The target is a fructan hydrolase from Bacteroidales, possibly a single domain of it.

Target sequence: MEKTSRTYYAWVARDKRGTLRLFDKKPVRFKWFGEWSQCLVNLNPDDFPDVTWEDGPQRVELKMKLINE

Starting nanobody, numbered sequentially along the chain: QVQLQESGGGLVQAGGSLRLSCTASGRTSSIKYRGWFRQAPGKEREFVATVAVRIPRTDYADSVKGRFTISRDNAKNTVYLQMNSLKPEDTAVYYCAAEVQLSDDSSEVETYWGQGTQVTVSS

Modelled complex:
Amino acid sequence: MEKTSRTYYAWVARDKRGTLRLFDKKPVRFKWFGEWSQCLVNLNPDDFPDVTWEDGPQRVELKMKLINE
Amino acid sequence: QVQLQESGGGLVQAGGSLRLSCTASGRTSSIKYRGWFRQAPGKEREFVATVAVRIPRTDYADSVKGRFTISRDNAKNTVYLQMNSLKPEDTAVYYCAAEVQLSDDSSEVETYWGQGTQVTVSS
Repeated sequence: MEKTSRTYYAWVARDKRGTLRLFDKKPVRFKWFGEWSQCLVNLNPDDFPDVTWEDGPQRVELKMKLINE
Repeated sequence: QVQLQESGGGLVQAGGSLRLSCTASGRTSSIKYRGWFRQAPGKEREFVATVAVRIPRTDYADSVKGRFTISRDNAKNTVYLQMNSLKPEDTAVYYCAAEVQLSDDSSEVETYWGQGTQVTVSS
């Protein structure tokens, strides 16, 4: 039986204050708060250390598989 | 299209208080953030305060923290700026503003501005 593995594409962007965020749609910059629009989750800020507030949204791959025994 | 109308400006003595109001009309459901900026003669327009429309988030310029409070009444499409302990350096034209997302596919927002209301703080 073949294990299910799926690749999705998403975006990451870093807030002005350093929070790294993951998005299912290209996010929108809100300059007044220094934050990107609604996200799926926050990531570990060290996951993509070179992505900055100024860089804007960057494309990433999400690879997921069910965790079976 | 969003239209913004300020009111409540005027002349006040140092130490006094004023409350500014800003009512939005038009495509108000697209507004994500409301805010206040100010511009003194010969200076660039500077940020004062902002509030998110759908979540309880606010932010303030350091120069007004503890003295100014932004609030909103979504049912009336109105935001307020309560200004206490006013100083002569608060003298400026105060503009309300809105950040609006017009398209789900864009990273762009548009900023809409009111016409401004004069606040003058005498010593």

All structures and binding effects described here are computed, not measured.

## Mutant 1

What do E99M and Q101F do in CDR3 of the starting nanobody, whose placement is too uncertain to assign contacts?

Result: The pair is predicted to diminish binding. The placement stays uncertain, offering no structural explanation, and the starting design remains the template.

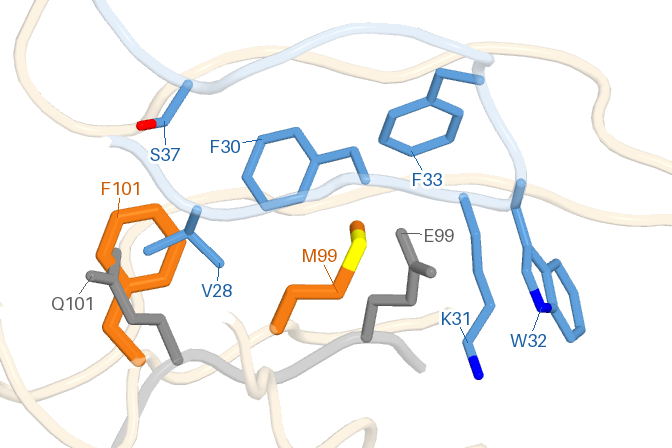
E99M and Q101F with target Val28, Phe30, Lys31, Trp32 and Phe33, showing old side chains in gray, new ones in orange and target residues in blue. In every panel, a dashed line is a polar contact in that particular model; a bond that most other predictions lack is treated as absent in the text.

## Mutant 2

Also without known contacts are binder Arg54 in CDR2 and Leu102 in CDR3. What follows from R54Y with L102V?

Result: This is a better predicted binder and becomes the template. It settles into a defined pose, but neither new residue touches the target consistently, so the contacts do not explain the gain.

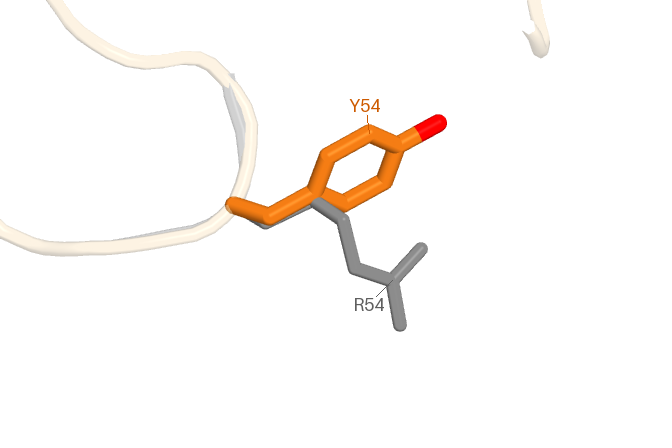
R54Y, with the old binder laid onto the new pose and no target residue close enough to draw.

## Mutant 3

Binder Tyr33 in CDR1 rests against target Phe30 and Trp32. What happens when Y33A removes its ring?

Result: The substitution is predicted to boost binding and is carried forward. Ala33 still touches target Trp32. Amid some repacking, binder Lys32 reaches target Phe30, while binder Ala52 and Arg57 meet target Phe33. A smaller side chain probably lets the target's aromatic rings settle in better.

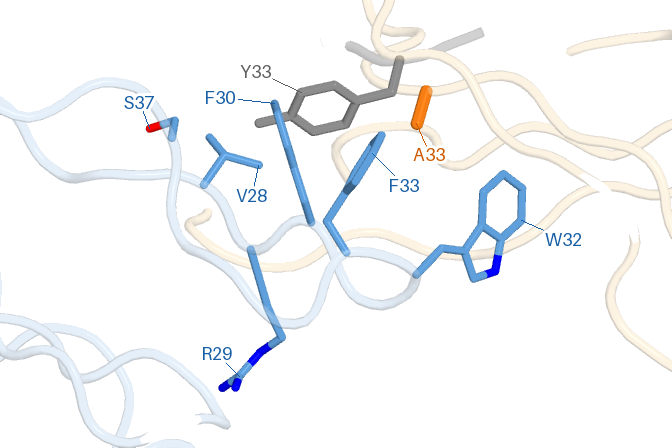
Y33A with target Phe30, Trp32 and Phe33.

## Mutant 4

In CDR3, Gln101 lies against target Val28, and Glu108 forms a salt bridge with target Arg29. How do Q101A and E108W fare?

Result: Together they make a much poorer predicted binder. Trp108 spreads over target Arg29, Trp36, Asp55 and Gly56, but Ala101 loses contact and binder Glu99 loses its hydrogen bond to the target's Trp32 backbone. Broader packing apparently cannot replace the salt bridge and other lost contacts.

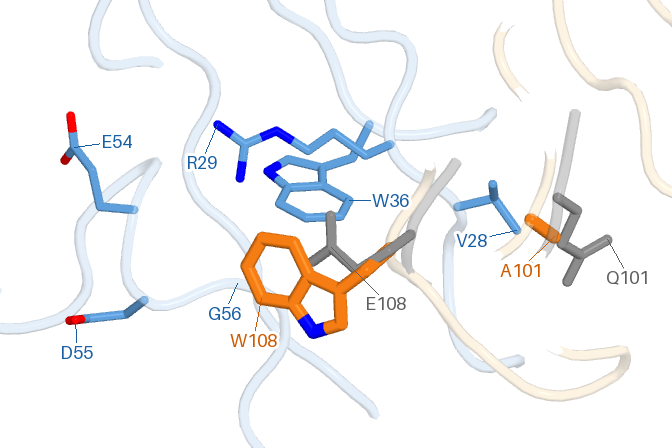
E108W and Q101A with target Val28, Arg29, Trp36, Asp55 and Gly56.

## Mutant 5

CDR3 residue Ala97 touches target Trp32, while Val109 packs against target Lys31 and bonds to it through the backbone. What comes of A97L with V109L?

Result: Predicted binding diminishes. Leu97 has no stable contact, Leu109 shifts to target Val28 and Phe30, and binder Glu99 lets go of target Lys31. The larger side chains may push the loop out of alignment.

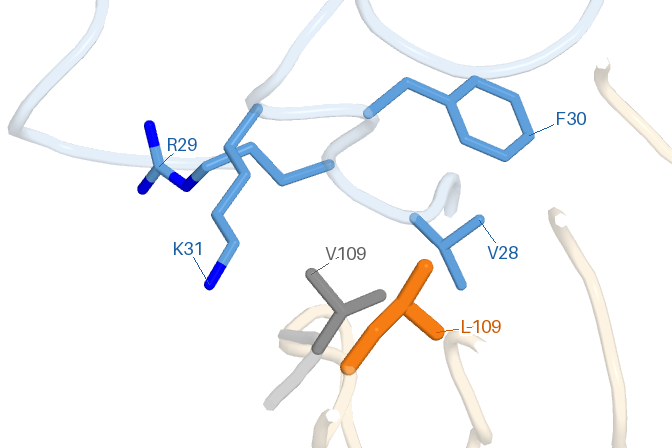
V109L with target Val28, Arg29, Phe30 and Lys31.

## Mutant 6

Binder Asp59 in CDR2 contacts target Phe33, and Ala97 contacts target Trp32. What is the effect of D59E with A97E?

Result: The pair is predicted to diminish binding sharply. Glu59 keeps its contact and Glu97 hydrogen-bonds to target Trp32. However, binder Ala33 leaves that tryptophan, and binder Glu99 trades its bond to the target's Lys31 backbone for a salt bridge. A larger, charged residue at 97 may disturb the pocket, though this mutant does not isolate it.

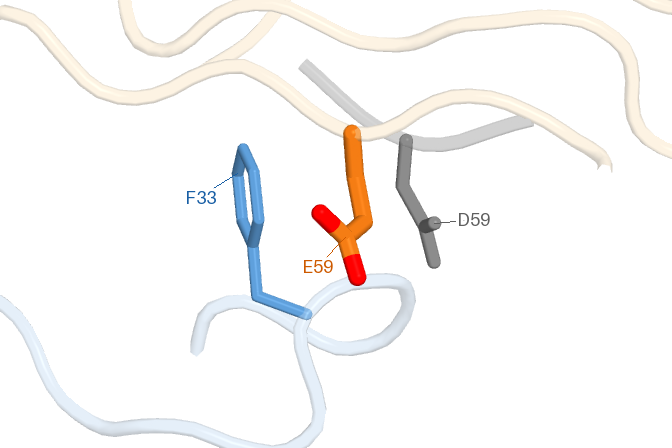
D59E with target Phe33.

## Mutant 7

Gly35, at the end of CDR1, only grazes target Trp32. What does G35Y do?

Result: It yields a far poorer predicted binder. Tyr35 packs against target Trp32, but binder Ala33 and Ala97 no longer do. The new ring probably fills space that the tryptophan needs.

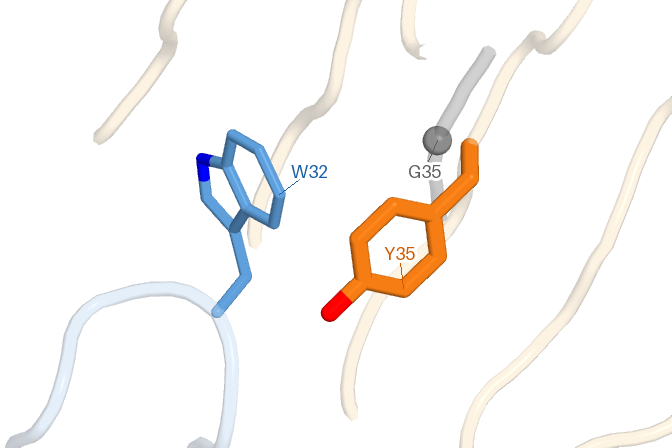
G35Y with target Trp32.

## Mutant 8

Thr58 in CDR2 brushes target Phe33, and binder Val109 holds target Lys31 by packing and a backbone hydrogen bond. How does T58M with V109D compare?

Result: Predicted binding falls steeply. Met58 stays peripheral. Asp109 forms a salt bridge with target Lys31 but loses the backbone bond, and binder Ser107 loses its backbone pairing with target Arg29, suggesting that CDR3 has slipped.

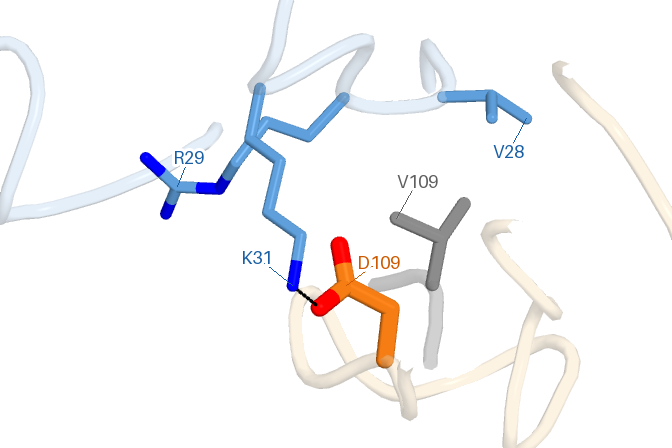
V109D, in the double mutant, with target Val28, Arg29 and Lys31.

## Mutant 9

What does V109D do alone, replacing the binder valine that lies against target Lys31?

Result: It too is predicted to diminish binding greatly, so T58M is not needed for the loss. The salt bridge again replaces the backbone bond, and binder Glu99 and Gln101 lose their holds on the target's Trp32 backbone and Val28, respectively. An exposed charge pair probably repays little of the cost of disturbing this loop.

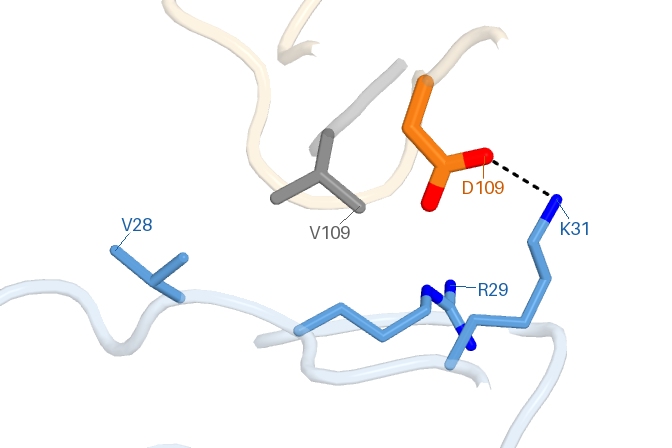
V109D with target Val28, Arg29 and Lys31.

## Mutant 10

Binder Gly35 sits just within reach of target Trp32. What about the aliphatic substitution G35L?

Result: The mutant is a poorer predicted binder, though less so than G35Y. Leu35 and binder Phe47 contact target Trp32, which loses its packing with binder Ala33, Ala97 and Glu99. Both substitutions suggest that glycine serves by leaving room.

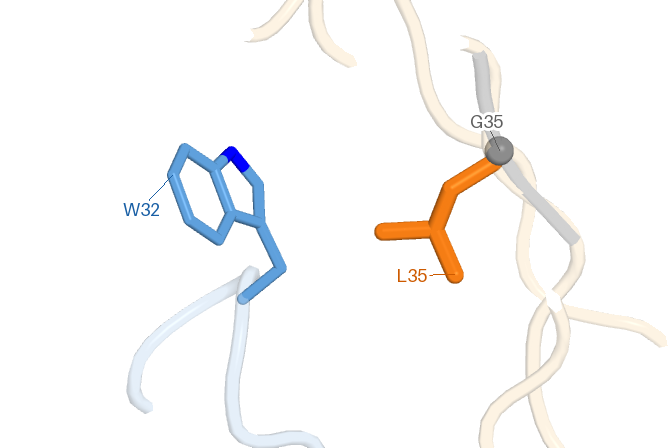
G35L with target Trp32.

## Mutant 11

Binder Ala97 touches target Trp32. Binder Glu99 packs against target Lys31 and Trp32, hydrogen-bonding to their backbone and the tryptophan side chain. What happens with A97R and E99L?

Result: Predicted binding is greatly diminished, and no reliable pose remains. Leucine's side chain cannot make glutamate's hydrogen bonds, and arginine may crowd the pocket; either could be responsible.

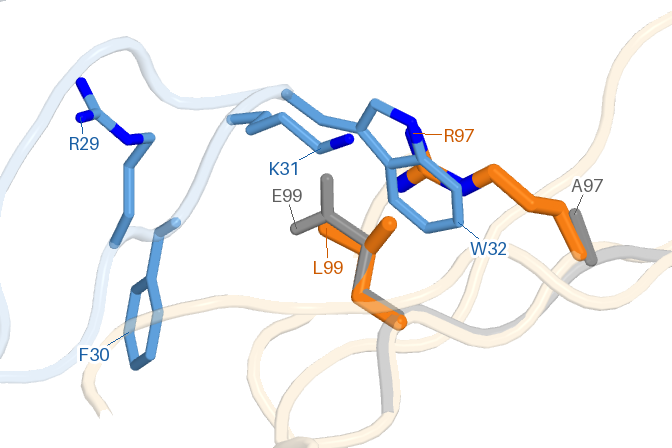
E99L and A97R, laid onto the earlier design's pose, with target Arg29, Phe30, Lys31 and Trp32.

## Mutant 12

Ile55 in CDR2 leans on target Phe30. What does I55E change?

Result: The substitution is predicted to boost binding and joins the template. Glu55 keeps the Phe30 contact, reaches target Ser37 and Gln38, and hydrogen-bonds to the Gln38 backbone. Binder Arg57 gains contact with target Phe30 and a bond to the target's Trp36 backbone, while binder Asp105 bonds to target Lys26. Glutamate seems to suit this edge because its stem can pack while its tip accepts a hydrogen bond.

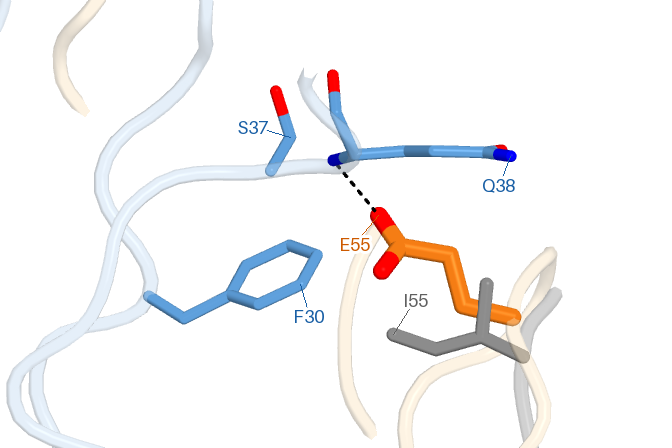
I55E with target Phe30, Ser37 and Gln38.

## Mutant 13

Ala52 in CDR2 touches target Phe30 and Phe33, and binder Glu108 pairs with target Arg29. How do A52F and E108D fare?

Result: They give a much poorer predicted binder. Both positions keep their partners, but binder Glu55 and Arg57 lose target Phe30, and Arg57 loses its bond to the target's Trp36 backbone. The added ring may displace its neighbors, although the shorter acid could also contribute.

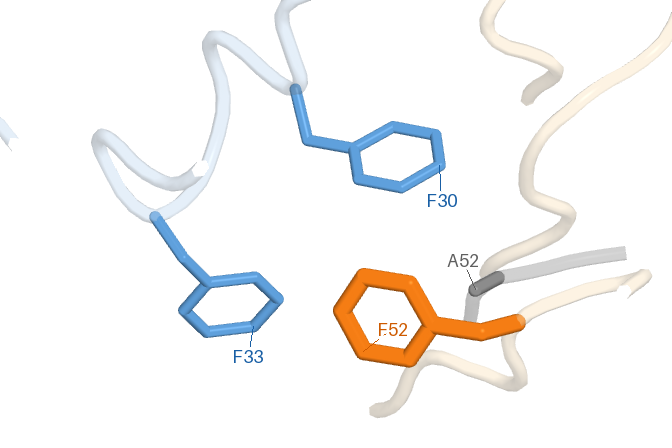
A52F with target Phe30 and Phe33.

## Mutant 14

Binder Glu55 contacts target Phe30, Ser37 and Gln38, while Gln101 now only skims target Val28. What follows from E55A with Q101L?

Result: The combination is predicted to diminish binding strongly. Leu101 packs against target Val28, but Ala55 has no lasting contact, and binder Ala52 and Arg57 come away from target Phe30. Losing the glutamate plausibly loosens CDR2.

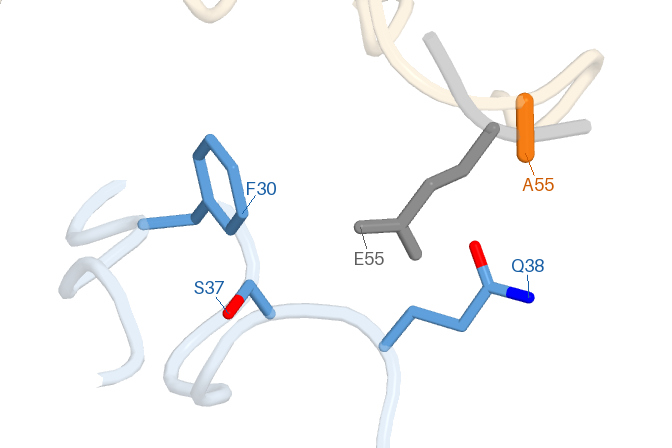
E55A with target Phe30, Ser37 and Gln38.

## Mutant 15

Binder Glu55 bonds to the target's Gln38 backbone, and Ser106 in CDR3 lightly touches target Val28. What do E55Y and S106A do?

Result: Predicted binding drops. Ala106 remains marginal. Tyr55 packs against target Phe30 and Gln38 without the hydrogen bond, and binder Arg57 again loses target Phe30 and Trp36. Packing alone seems insufficient at 55.

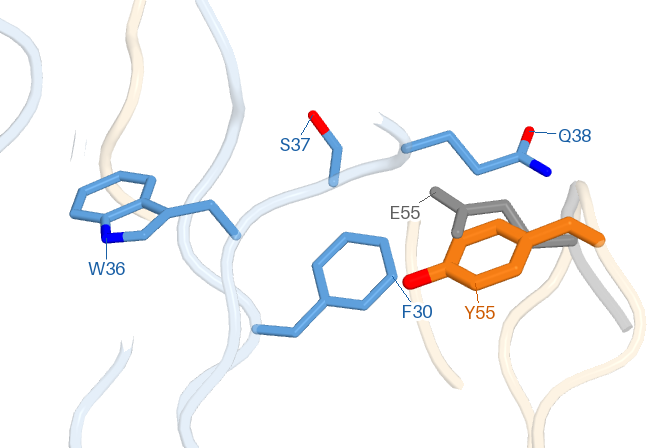
E55Y with target Phe30, Trp36, Ser37 and Gln38.

## Mutant 16

Binder Ala97 lies against target Trp32. What is the effect of A97M alone?

Result: This is a poorer predicted binder. Met97 touches target Trp32, but binder Ala33 and Thr50 lose it, and binder Val109 loses its backbone bond to target Lys31. Even a flexible side chain appears too large, consistent with the other mutants at 97.

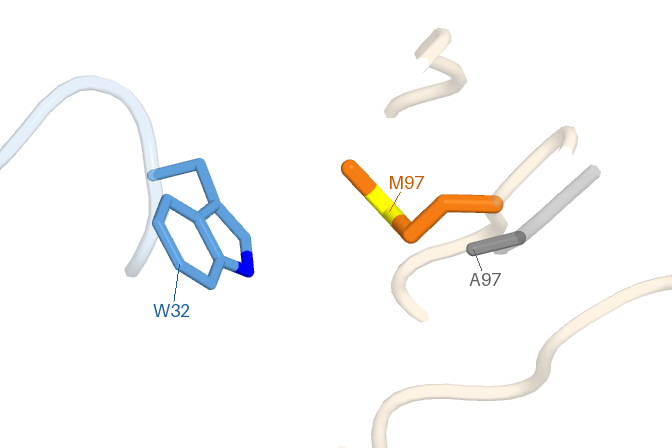
A97M with target Trp32.

## Mutant 17

Ala98 in CDR3 makes faint contact with target Trp32, and binder Val109 sits against target Lys31. What comes of A98T with V109W?

Result: Predicted binding declines severely, and the nanobody can no longer be placed reliably. Added bulk may disrupt CDR3, but the two effects cannot be separated.

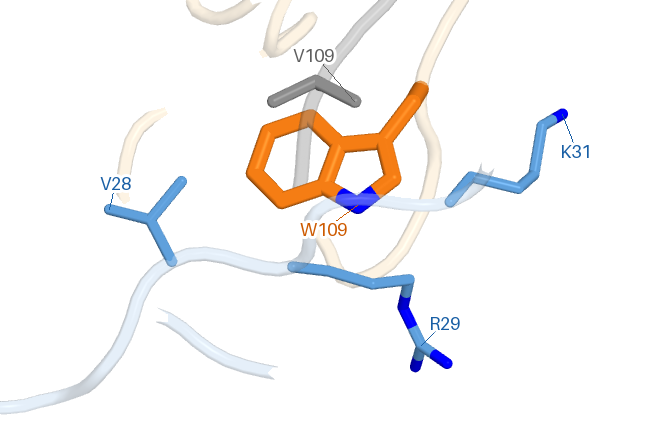
V109W with target Val28, Arg29 and Lys31.

## Mutant 18

Binder Ala33 packs against target Trp32. What happens when A33S adds a hydroxyl?

Result: Predicted binding is essentially unchanged, and the template keeps alanine. Ser33 only grazes target Trp32, and binder Glu99 loses its bond to that side chain. Serine is presumably small enough to be tolerated.

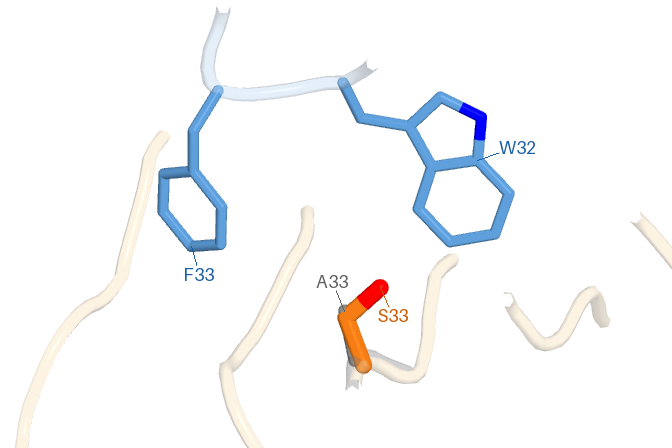
A33S with target Trp32 and Phe33.

## Mutant 19

How does A33P affect that same binder alanine beside target Trp32?

Result: It is predicted to diminish binding markedly. The pose changes, and Pro33 has no consistent target contact. Proline restricts the backbone and lacks an amide hydrogen, so it may distort CDR1 despite its modest size.

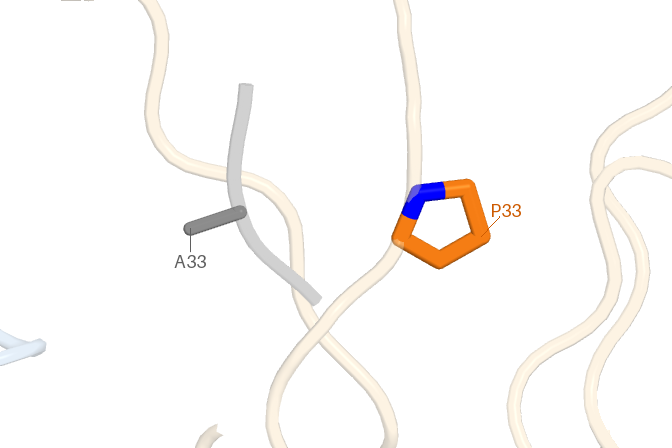
A33P, with the old binder laid onto the new pose and no target residue close enough to draw.

## What does this target want?

The best design is mutant 12, carrying Y33A, R54Y, I55E and L102V. It is a far better predicted binder than the start, with a moderately confident interface.

Final sequence: QVQLQESGGGLVQAGGSLRLSCTASGRTSSIKARGWFRQAPGKEREFVATVAVYEPRTDYADSVKGRFTISRDNAKNTVYLQMNSLKPEDTAVYYCAAEVQVSDDSSEVETYWGQGTQVTVSS

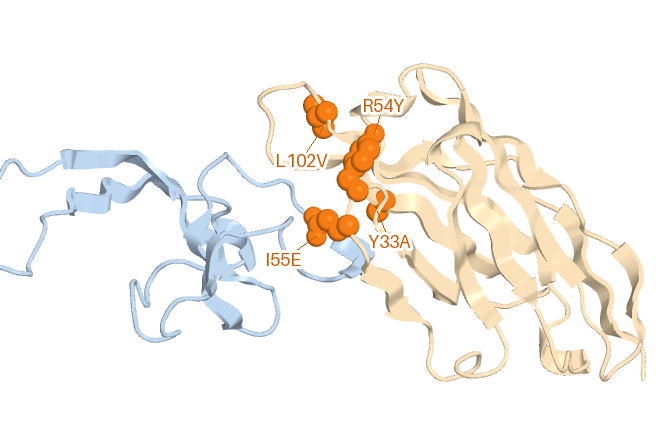
The final complex, with the target pale blue, the binder pale orange and side chains that differ from the start as orange spheres.

The predictions favor leaving room for the target's Phe30, Trp32 and Phe33. Binder Ala33, Phe37, Thr50, Ala97 and Glu99 surround target Trp32, with alanine or serine preferred at 33, glycine at 35 and alanine at 97. Binder Lys32, Ala52, Arg57 and Asp59 help cover the two phenylalanines; a small residue at 52 seems preferable, though it was never changed alone.

Around this core, the predictions favor polar groups that reach the target's backbone: binder Glu55 to Gln38, Arg57 to Trp36, and Glu99 to Lys31 and Trp32. Binder Arg57 and Glu108 add salt bridges to target Glu35 and Arg29, respectively. The backbone of binder Asp105, Ser107 and Val109 bonds to target Lys26, Arg29 and Lys31, and valine fares best of the residues tried at 109.

The predictions disfavor bulk around target Trp32, proline at binder position 33 and aspartate at 109. A new contact or salt bridge tends not to help when it displaces existing packing and backbone hydrogen bonds.